The target was a MarR-family transcriptional regulator from Bosea, possibly just one domain of it: MAAFYDEAIAPVGVNIAQFSLMRTIARSAPVTLTELGRLTELDRSTVGRNVRVLEKMKLVALGRGKDQREATVSLSDAGRTVLEDGAPLWDAAQKALDDRLGAEAMRNLRAALDSL

The starting binder was an antibody Fv, numbered sequentially along each of its heavy and light chains: VH: QVQLVQSGAEVKKPGSSVKVSCKASGGSSSSHLIGWVRQAPGQGLEWVGSVYPFLDLTNYARKFQGRVTITADKSSNIAYMELTSLRFEDTAVYYCARTARLRSKTVDYYSIFVMGVWGQGTTVTVSS VL: QSALTQPPSASGSPGQSVTISCTGTYNQVFSRMLISWYQQHAGKVPKLMIFENSERPSGVPDRFSGSKSGNTASLTVSGLQAEDEADYYCSSRLGKKLSTVFGGGTKLTVL

Computed backbone of the complex, before any changes:
């Protein structure tokens, strides 16, 4: 499942976990690492490492919080482009899986009916 | 290291069709967008369309909708562009290009959304 | 009409700097575009010079630089050399449909 989505999304230069994290950042930006950890159900240190990878890729930018005590995360222009370009790939991947699961379900149903 | 090798020049009559091939060597292209770009004599670059072979996902420039079909054979690493109902103004060099994993001196990151690898071009001449 | 507009020509003398502009038709769309620049010598295939507005691939001389501000992206060629004489195209991808657009191209002449 993850391998299929990683291949489907590959043209935008991230894996599916990174794509998902970027979508969460986009919905909540500017967002602190603490809040992002809550939204993704990951501890802060794990989120921090994942965000640092995206920052090195120039897909997110770190800024200052309202009181300047916590860093906030937002998408860069490149990060927004990754999400925009990834959307049709994601949609096509979902359709391909829906079609495959539908075909499997029909085969299983037919086999069960034939045994009656 | 990846190279794109295109099929040879074609001379076609108006109203006919042409199918240009683009073979990738030195690595799989199934996980990269393959684009087709043309250039008429003395003119600029013009995007024709693209395919993502893994998902069989295509997109065509509006100008070519209905006349162009872009396909890819994942097992052979060959992409094709077929243009039908040829007109004199379709005389051009047709390039295939592929996205590439890029690195820069200033950052440790990659972009795969630009055409970093180009084929040698295929001249298509439409002449009566 | 193209979403990206370039001047048809530019020129400079050896050793000078020349800047080629790439202007977006729609500001809101252009602000989200990541601009690439391609060099094409006469009779040759295009070569990627700049990607993502300002990033330079390995092997491209650092006298080529890119920037983007407001509604304009720029390619600057400093220390101009005779071999820089070529056509230059800006390009971008439009994320909604995985489509690509090219500017009309700029012929750079080295005097």

The site was mostly helical, with one stretch of the target running from Phe4 to Val12, another from Thr81 to Ala93, and loop residues Gly13 and Lys58 alongside. Nonpolar side chains lay among the acidic Glu7, Glu84 and Asp85. All structures and outcomes here came from computation, not measurement, and may not reflect real binding.

The first round put lysine in place of heavy Tyr52 and glutamine in place of light Leu94. This binder was predicted to be far looser than the baseline, the best design so far. Tyr52, in CDR-H2, had hydrogen-bonded to the backbone of target Glu7 and packed against Ala8, Pro11 and Leu89, whereas Leu94 only grazed Asp85. The variant had no reliable pose. Losing the ring was the likelier cause, though the mutations were not separated.

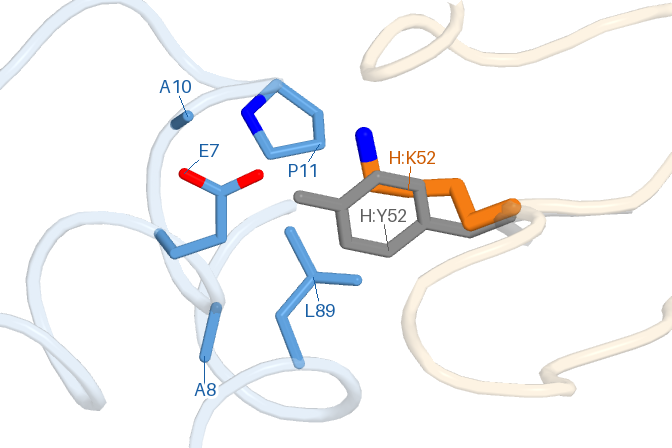
Lysine (orange) in place of heavy Tyr52 (gray), laid onto the earlier pose, with target Glu7, Ala8, Pro11 and Leu89 in blue. Each close-up shows one of several predicted models, with close polar atoms joined by dashes; a bond that most other predictions lack is treated as absent in the text.

Arginine in place of heavy Leu33 was, as I read the prediction, a large loss for binding. This CDR-H1 leucine had made no steady target contact, yet the variant could not be placed with confidence. A long, charged side chain may have been hard to accommodate near the target's nonpolar Pro11.

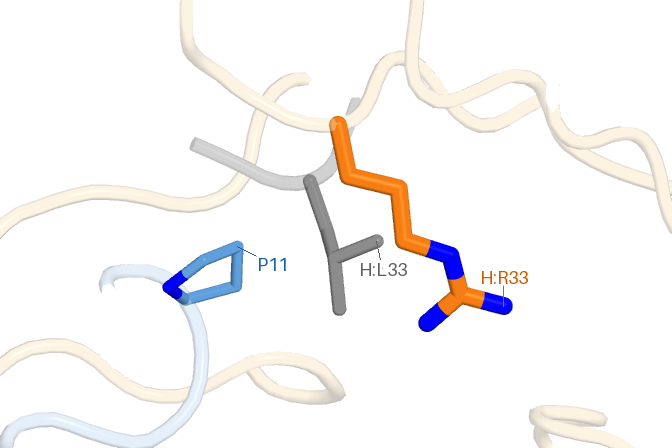
Arginine in place of heavy Leu33, with target Pro11.

As far as predicted binding went, isoleucine in place of heavy Leu33 was neutral. Isoleucine reached target Pro11 and light Arg93 gained Thr81, but the hydrogen bonds from heavy Ser31 to Glu7 and light Arg32 to Thr81 disappeared, as did light Leu34's contact with Ala78. Gains and losses apparently cancelled, and the starting design remained the baseline.

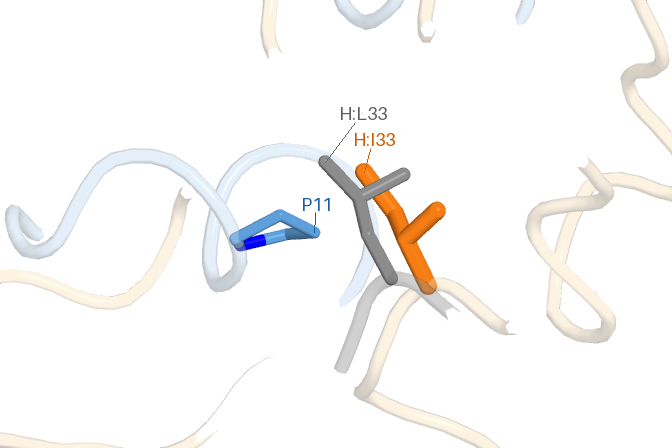
Isoleucine in place of heavy Leu33, with target Pro11.

The variant with aspartate in place of heavy Tyr52 was expected to bind far worse. No convincing pose emerged. Aspartate is too short to cover the surface the ring had covered, and its charge probably sat badly near target Glu7.

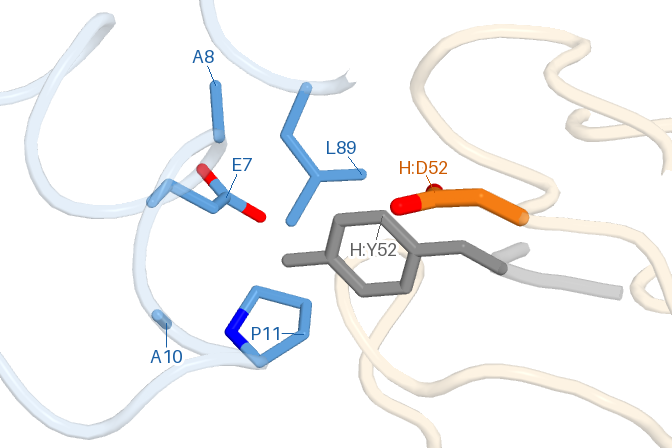
Aspartate in place of heavy Tyr52, with target Glu7, Ala8, Pro11 and Leu89.

With histidine in place of heavy Phe54, leucine in place of heavy Phe113 and isoleucine in place of light Leu98, the computed strength of binding shrank. Phe54 had rested on target Phe4, Glu7 and Ala8, Phe113 on Pro11, Val12 and Asp85, and Leu98 on Asp85, Pro88 and Leu89. Even these modest changes in shape and polarity left the pose uncertain, and none could be blamed individually.

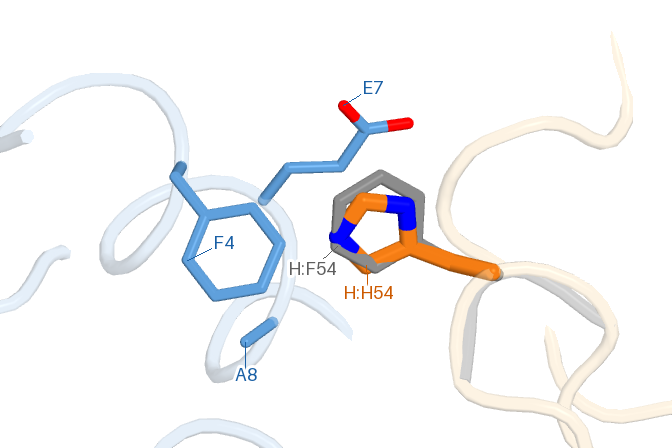
Histidine in place of heavy Phe54, with target Phe4, Glu7 and Ala8.

Once the heavy chain had serine in place of Phe54, isoleucine in place of Leu55 and serine in place of Tyr109, the modelled interaction was severely undermined. Leu55 had lain against target Ala8, Leu89 and Ala92, and Tyr109 against Met57. Removing two rings and reshaping the leucine plausibly cost too much nonpolar packing, and no dependable pose remained.

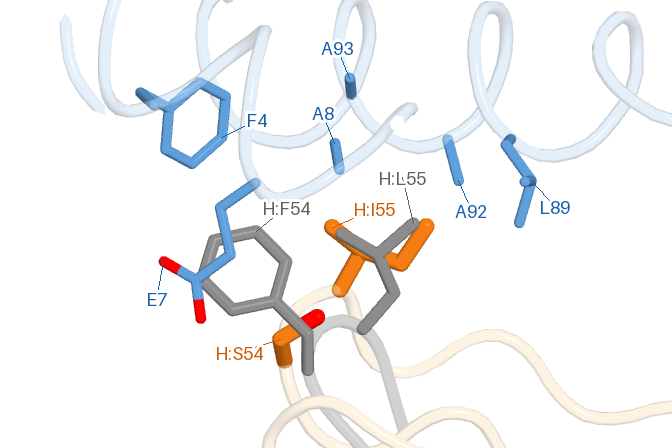
Isoleucine in place of heavy Leu55 and serine in place of heavy Phe54, with target Phe4, Ala8, Leu89 and Ala92.

The next round placed asparagine at heavy Tyr52, glutamate at heavy Asp108 and methionine at heavy Tyr109. The predicted hold was far looser than the baseline's, again without a trustworthy pose. Asp108 had only brushed target Lys56, while Tyr109 had covered Met57. Asparagine can form hydrogen bonds but lacks Tyr52's broad face, which may have been enough to explain the result.

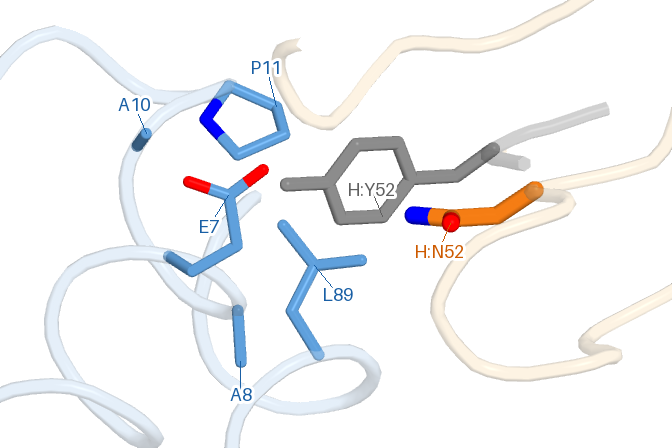
Asparagine in place of heavy Tyr52, with target Glu7, Ala8, Pro11 and Leu89.

By my reading of the model, arginine in place of heavy Tyr52 was a large loss for binding. Despite its potential to pair with target Glu7, it yielded no credible pose. Since both charges had fared badly here, the position seemed to depend on the ring's fit against Ala8, Pro11 and Leu89, perhaps helped by its hydrogen bond.

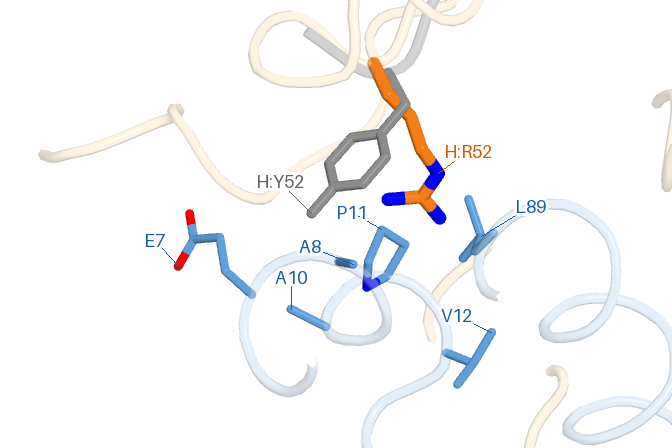
Arginine in place of heavy Tyr52, laid onto the earlier pose, with target Glu7, Ala8, Pro11 and Leu89.

For predicted binding, asparagine in place of heavy Val107 was beneficial. This CDR-H3 valine had touched target Lys58, and asparagine touched Met57 as well. Heavy Leu33 settled onto Pro11 as heavy Phe113 left it, and light Leu34 lost Ala78 and Thr81. A polar side chain may have suited the lysine's surroundings, although these mixed changes did not clearly explain the gain. This variant became the baseline.

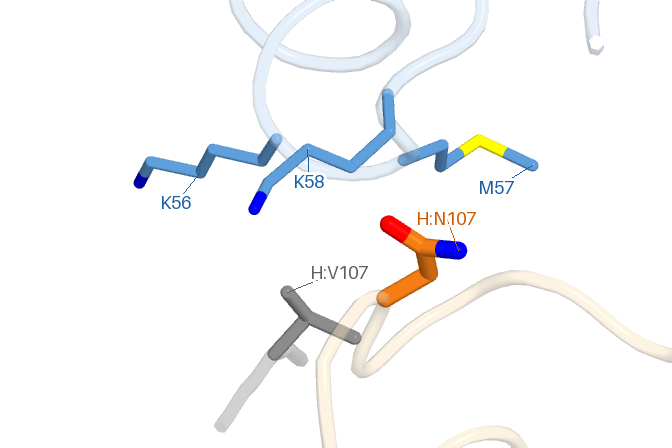
Asparagine in place of heavy Val107, with target Lys56, Met57 and Lys58.

The variant with glutamine in place of heavy Ser30, tryptophan in place of heavy Leu33 and proline in place of heavy Leu57 was computed to bind far worse. Ser30 had lacked steady contacts, but Leu33 had touched target Pro11, and Leu57 had covered Pro88, Leu89 and Ala92. No pose was well defined. Tryptophan might have crowded the interface, or proline might have distorted CDR-H2.

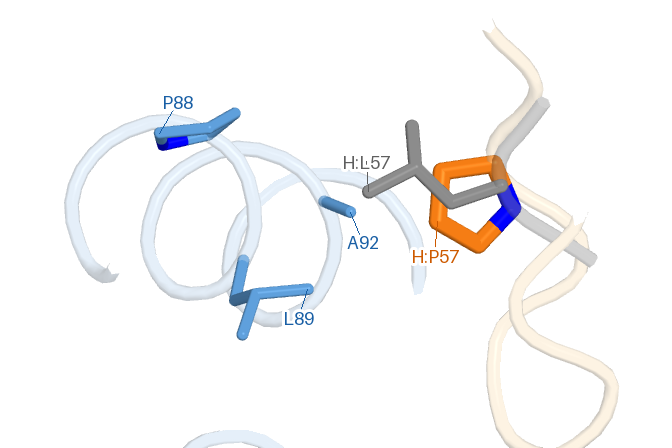
Proline in place of heavy Leu57, with target Pro88, Leu89 and Ala92.

With threonine in place of both heavy Ser30 and heavy Tyr110, and aspartate in place of heavy Arg101, the expected binding strength fell. Thr30 just reached target Glu7, Asp101 lost arginine's faint contact with Ala10, and Thr110 skimmed Pro11, Val12 and Gly13 where tyrosine had skimmed Val12. Light Leu34 and Arg93 gained Thr81, but light Arg32 came close to target Arg80. That repulsion could have contributed, as could added negative charge facing an acidic site.

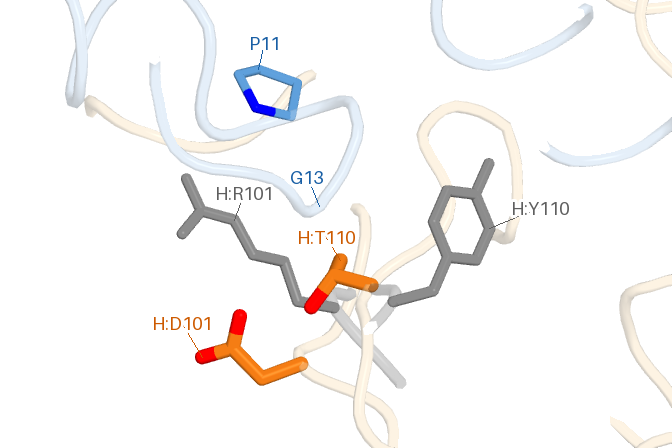
Threonine in place of heavy Tyr110 and aspartate in place of heavy Arg101, with the old binder laid onto the new pose beside target Pro11 and Gly13.

Once isoleucine stood in place of light Leu94 and glycine in place of light Lys96, the predicted interaction was strengthened. In CDR-L3, Ile94 made a slight contact with target Asp85 that leucine now lacked. Lys96 had only grazed Glu84 and Pro88, whereas Gly96 formed a backbone-to-backbone hydrogen bond with Glu84. Glycine's flexibility may have let the loop approach more closely, though neither mutation was tested alone. Both joined the baseline.

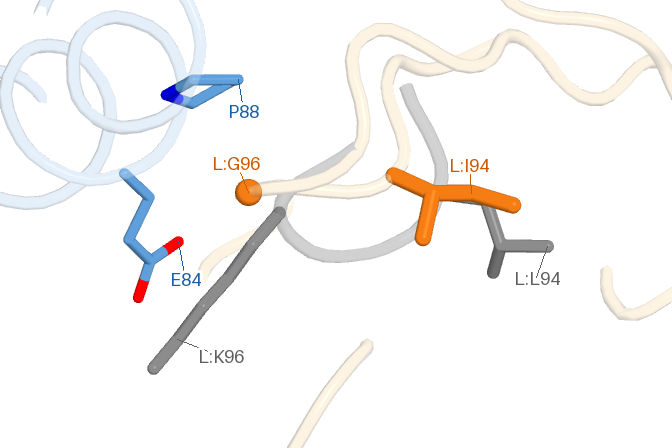
Glycine in place of light Lys96 and isoleucine in place of light Leu94, with target Glu84 and Pro88.

Phenylalanine in place of heavy Leu33, asparagine in place of heavy Phe113 and serine in place of light Gly95 gave a binder predicted to be tighter than the baseline. Phe33 kept target Pro11 and added Leu89. Asn113 gave up phenylalanine's contacts with Pro11, Val12 and Asp85, while heavy Ile112 moved onto Asp85. Where Gly95 had hardly met Glu84 and Asp85, Ser95 packed against Thr81 and Glu84 and hydrogen-bonded to the latter.

Heavy Leu57 lost Leu89, heavy Tyr109 lost Met57, and light Gly96 lost its bond to Glu84. The new ring and hydroxyl plausibly outweighed these losses, but the credit belonged to the set, and all three mutations were carried forward.

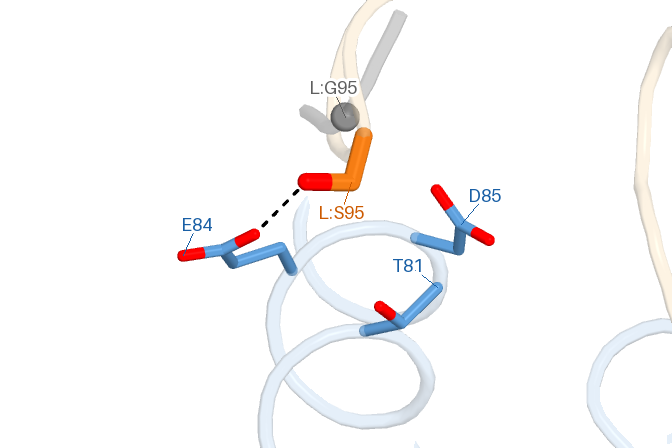
Serine in place of light Gly95, with target Thr81, Glu84 and Asp85.

As I saw the prediction, glycine in place of heavy Leu55 was a loss for binding. Leucine had spanned target Ala8, Leu89, Ala92 and Ala93, and glycine held none of them. Heavy Ser31 lost its bond to Glu7, heavy Tyr52 lost Leu89, and light Ser95 lost Thr81. A new salt bridge from heavy Lys74 to Glu7 apparently could not compensate for uncovering that nonpolar patch.

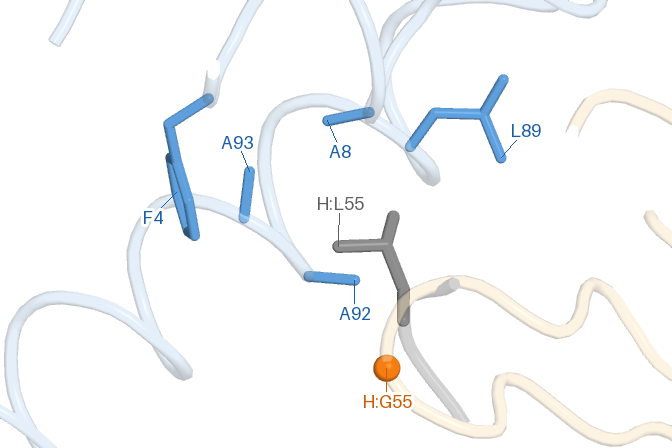
Glycine in place of heavy Leu55, with target Ala8, Leu89, Ala92 and Ala93.

In terms of modelled binding, leucine in place of heavy Phe33, isoleucine in place of heavy Phe54 and valine in place of heavy Tyr110 were strongly detrimental. Leu33 kept target Pro11 but not Leu89, Ile54 kept Glu7 but not Phe4 or Ala8, and Val110 merely skirted Pro11, Val12 and Gly13 where tyrosine had packed on Pro11. Light Arg32 gained a salt bridge to Glu84, but heavy Ser31's bond and light Ser95's packing vanished. Together, the smaller side chains seemed unable to replace the rings.

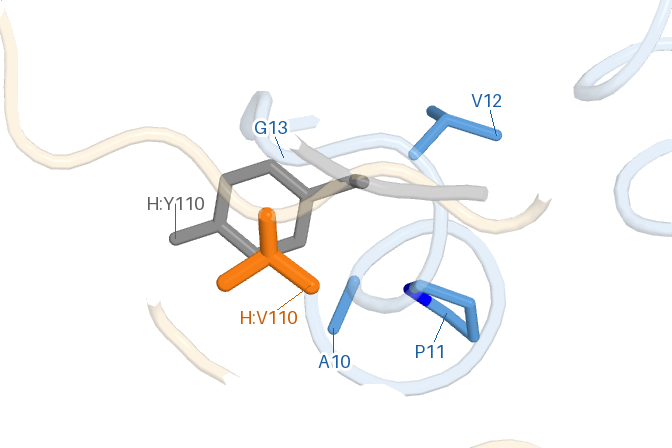
Valine in place of heavy Tyr110, with target Pro11, Val12 and Gly13.

The best design carried heavy Phe33, Asn107 and Asn113 with light Ile94, Ser95 and Gly96. It was predicted to bind far better than the start, with moderate confidence in its interface: VH: QVQLVQSGAEVKKPGSSVKVSCKASGGSSSSHFIGWVRQAPGQGLEWVGSVYPFLDLTNYARKFQGRVTITADKSSNIAYMELTSLRFEDTAVYYCARTARLRSKTNDYYSINVMGVWGQGTTVTVSS VL: QSALTQPPSASGSPGQSVTISCTGTYNQVFSRMLISWYQQHAGKVPKLMIFENSERPSGVPDRFSGSKSGNTASLTVSGLQAEDEADYYCSSRISGKLSTVFGGGTKLTVL

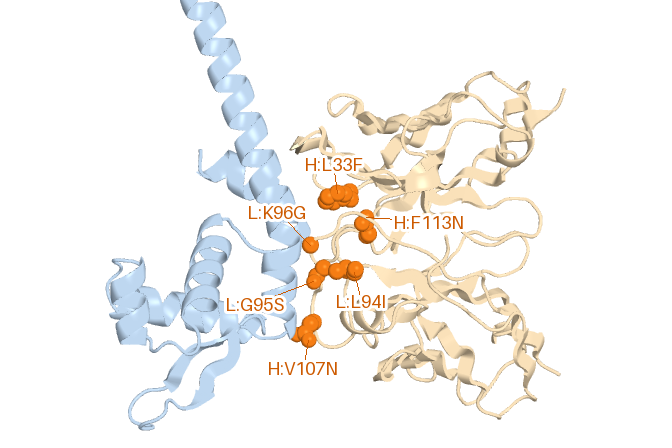
The final complex, with the target pale blue, the binder pale orange and side chains that differ from the start as orange spheres.

For this target, the predictions favored aromatic and aliphatic cover over Phe4, Ala8, Pro11, Leu89 and Ala92. Heavy Tyr52 and Leu55 had the most direct support, from single mutations. The rings of heavy Phe33, Phe54 and Tyr110 were supported only by grouped changes, while heavy Leu57 and light Leu98 extended the cover to Ala92 and Pro88.

At the acidic edges, the predictions favored compact hydrogen-bonding partners: heavy Ser31 for Glu7, light Ser95 for Glu84 and the backbone of light Gly96 for Asp85, which also formed a salt bridge with light Arg93. Asparagine was preferred to valine at heavy 107, although it was not among the final design's main contacts. The changes to avoid were charge at heavy 33 or 52, loss of the side chain at heavy 55, and exchanging several interface rings for smaller residues at once.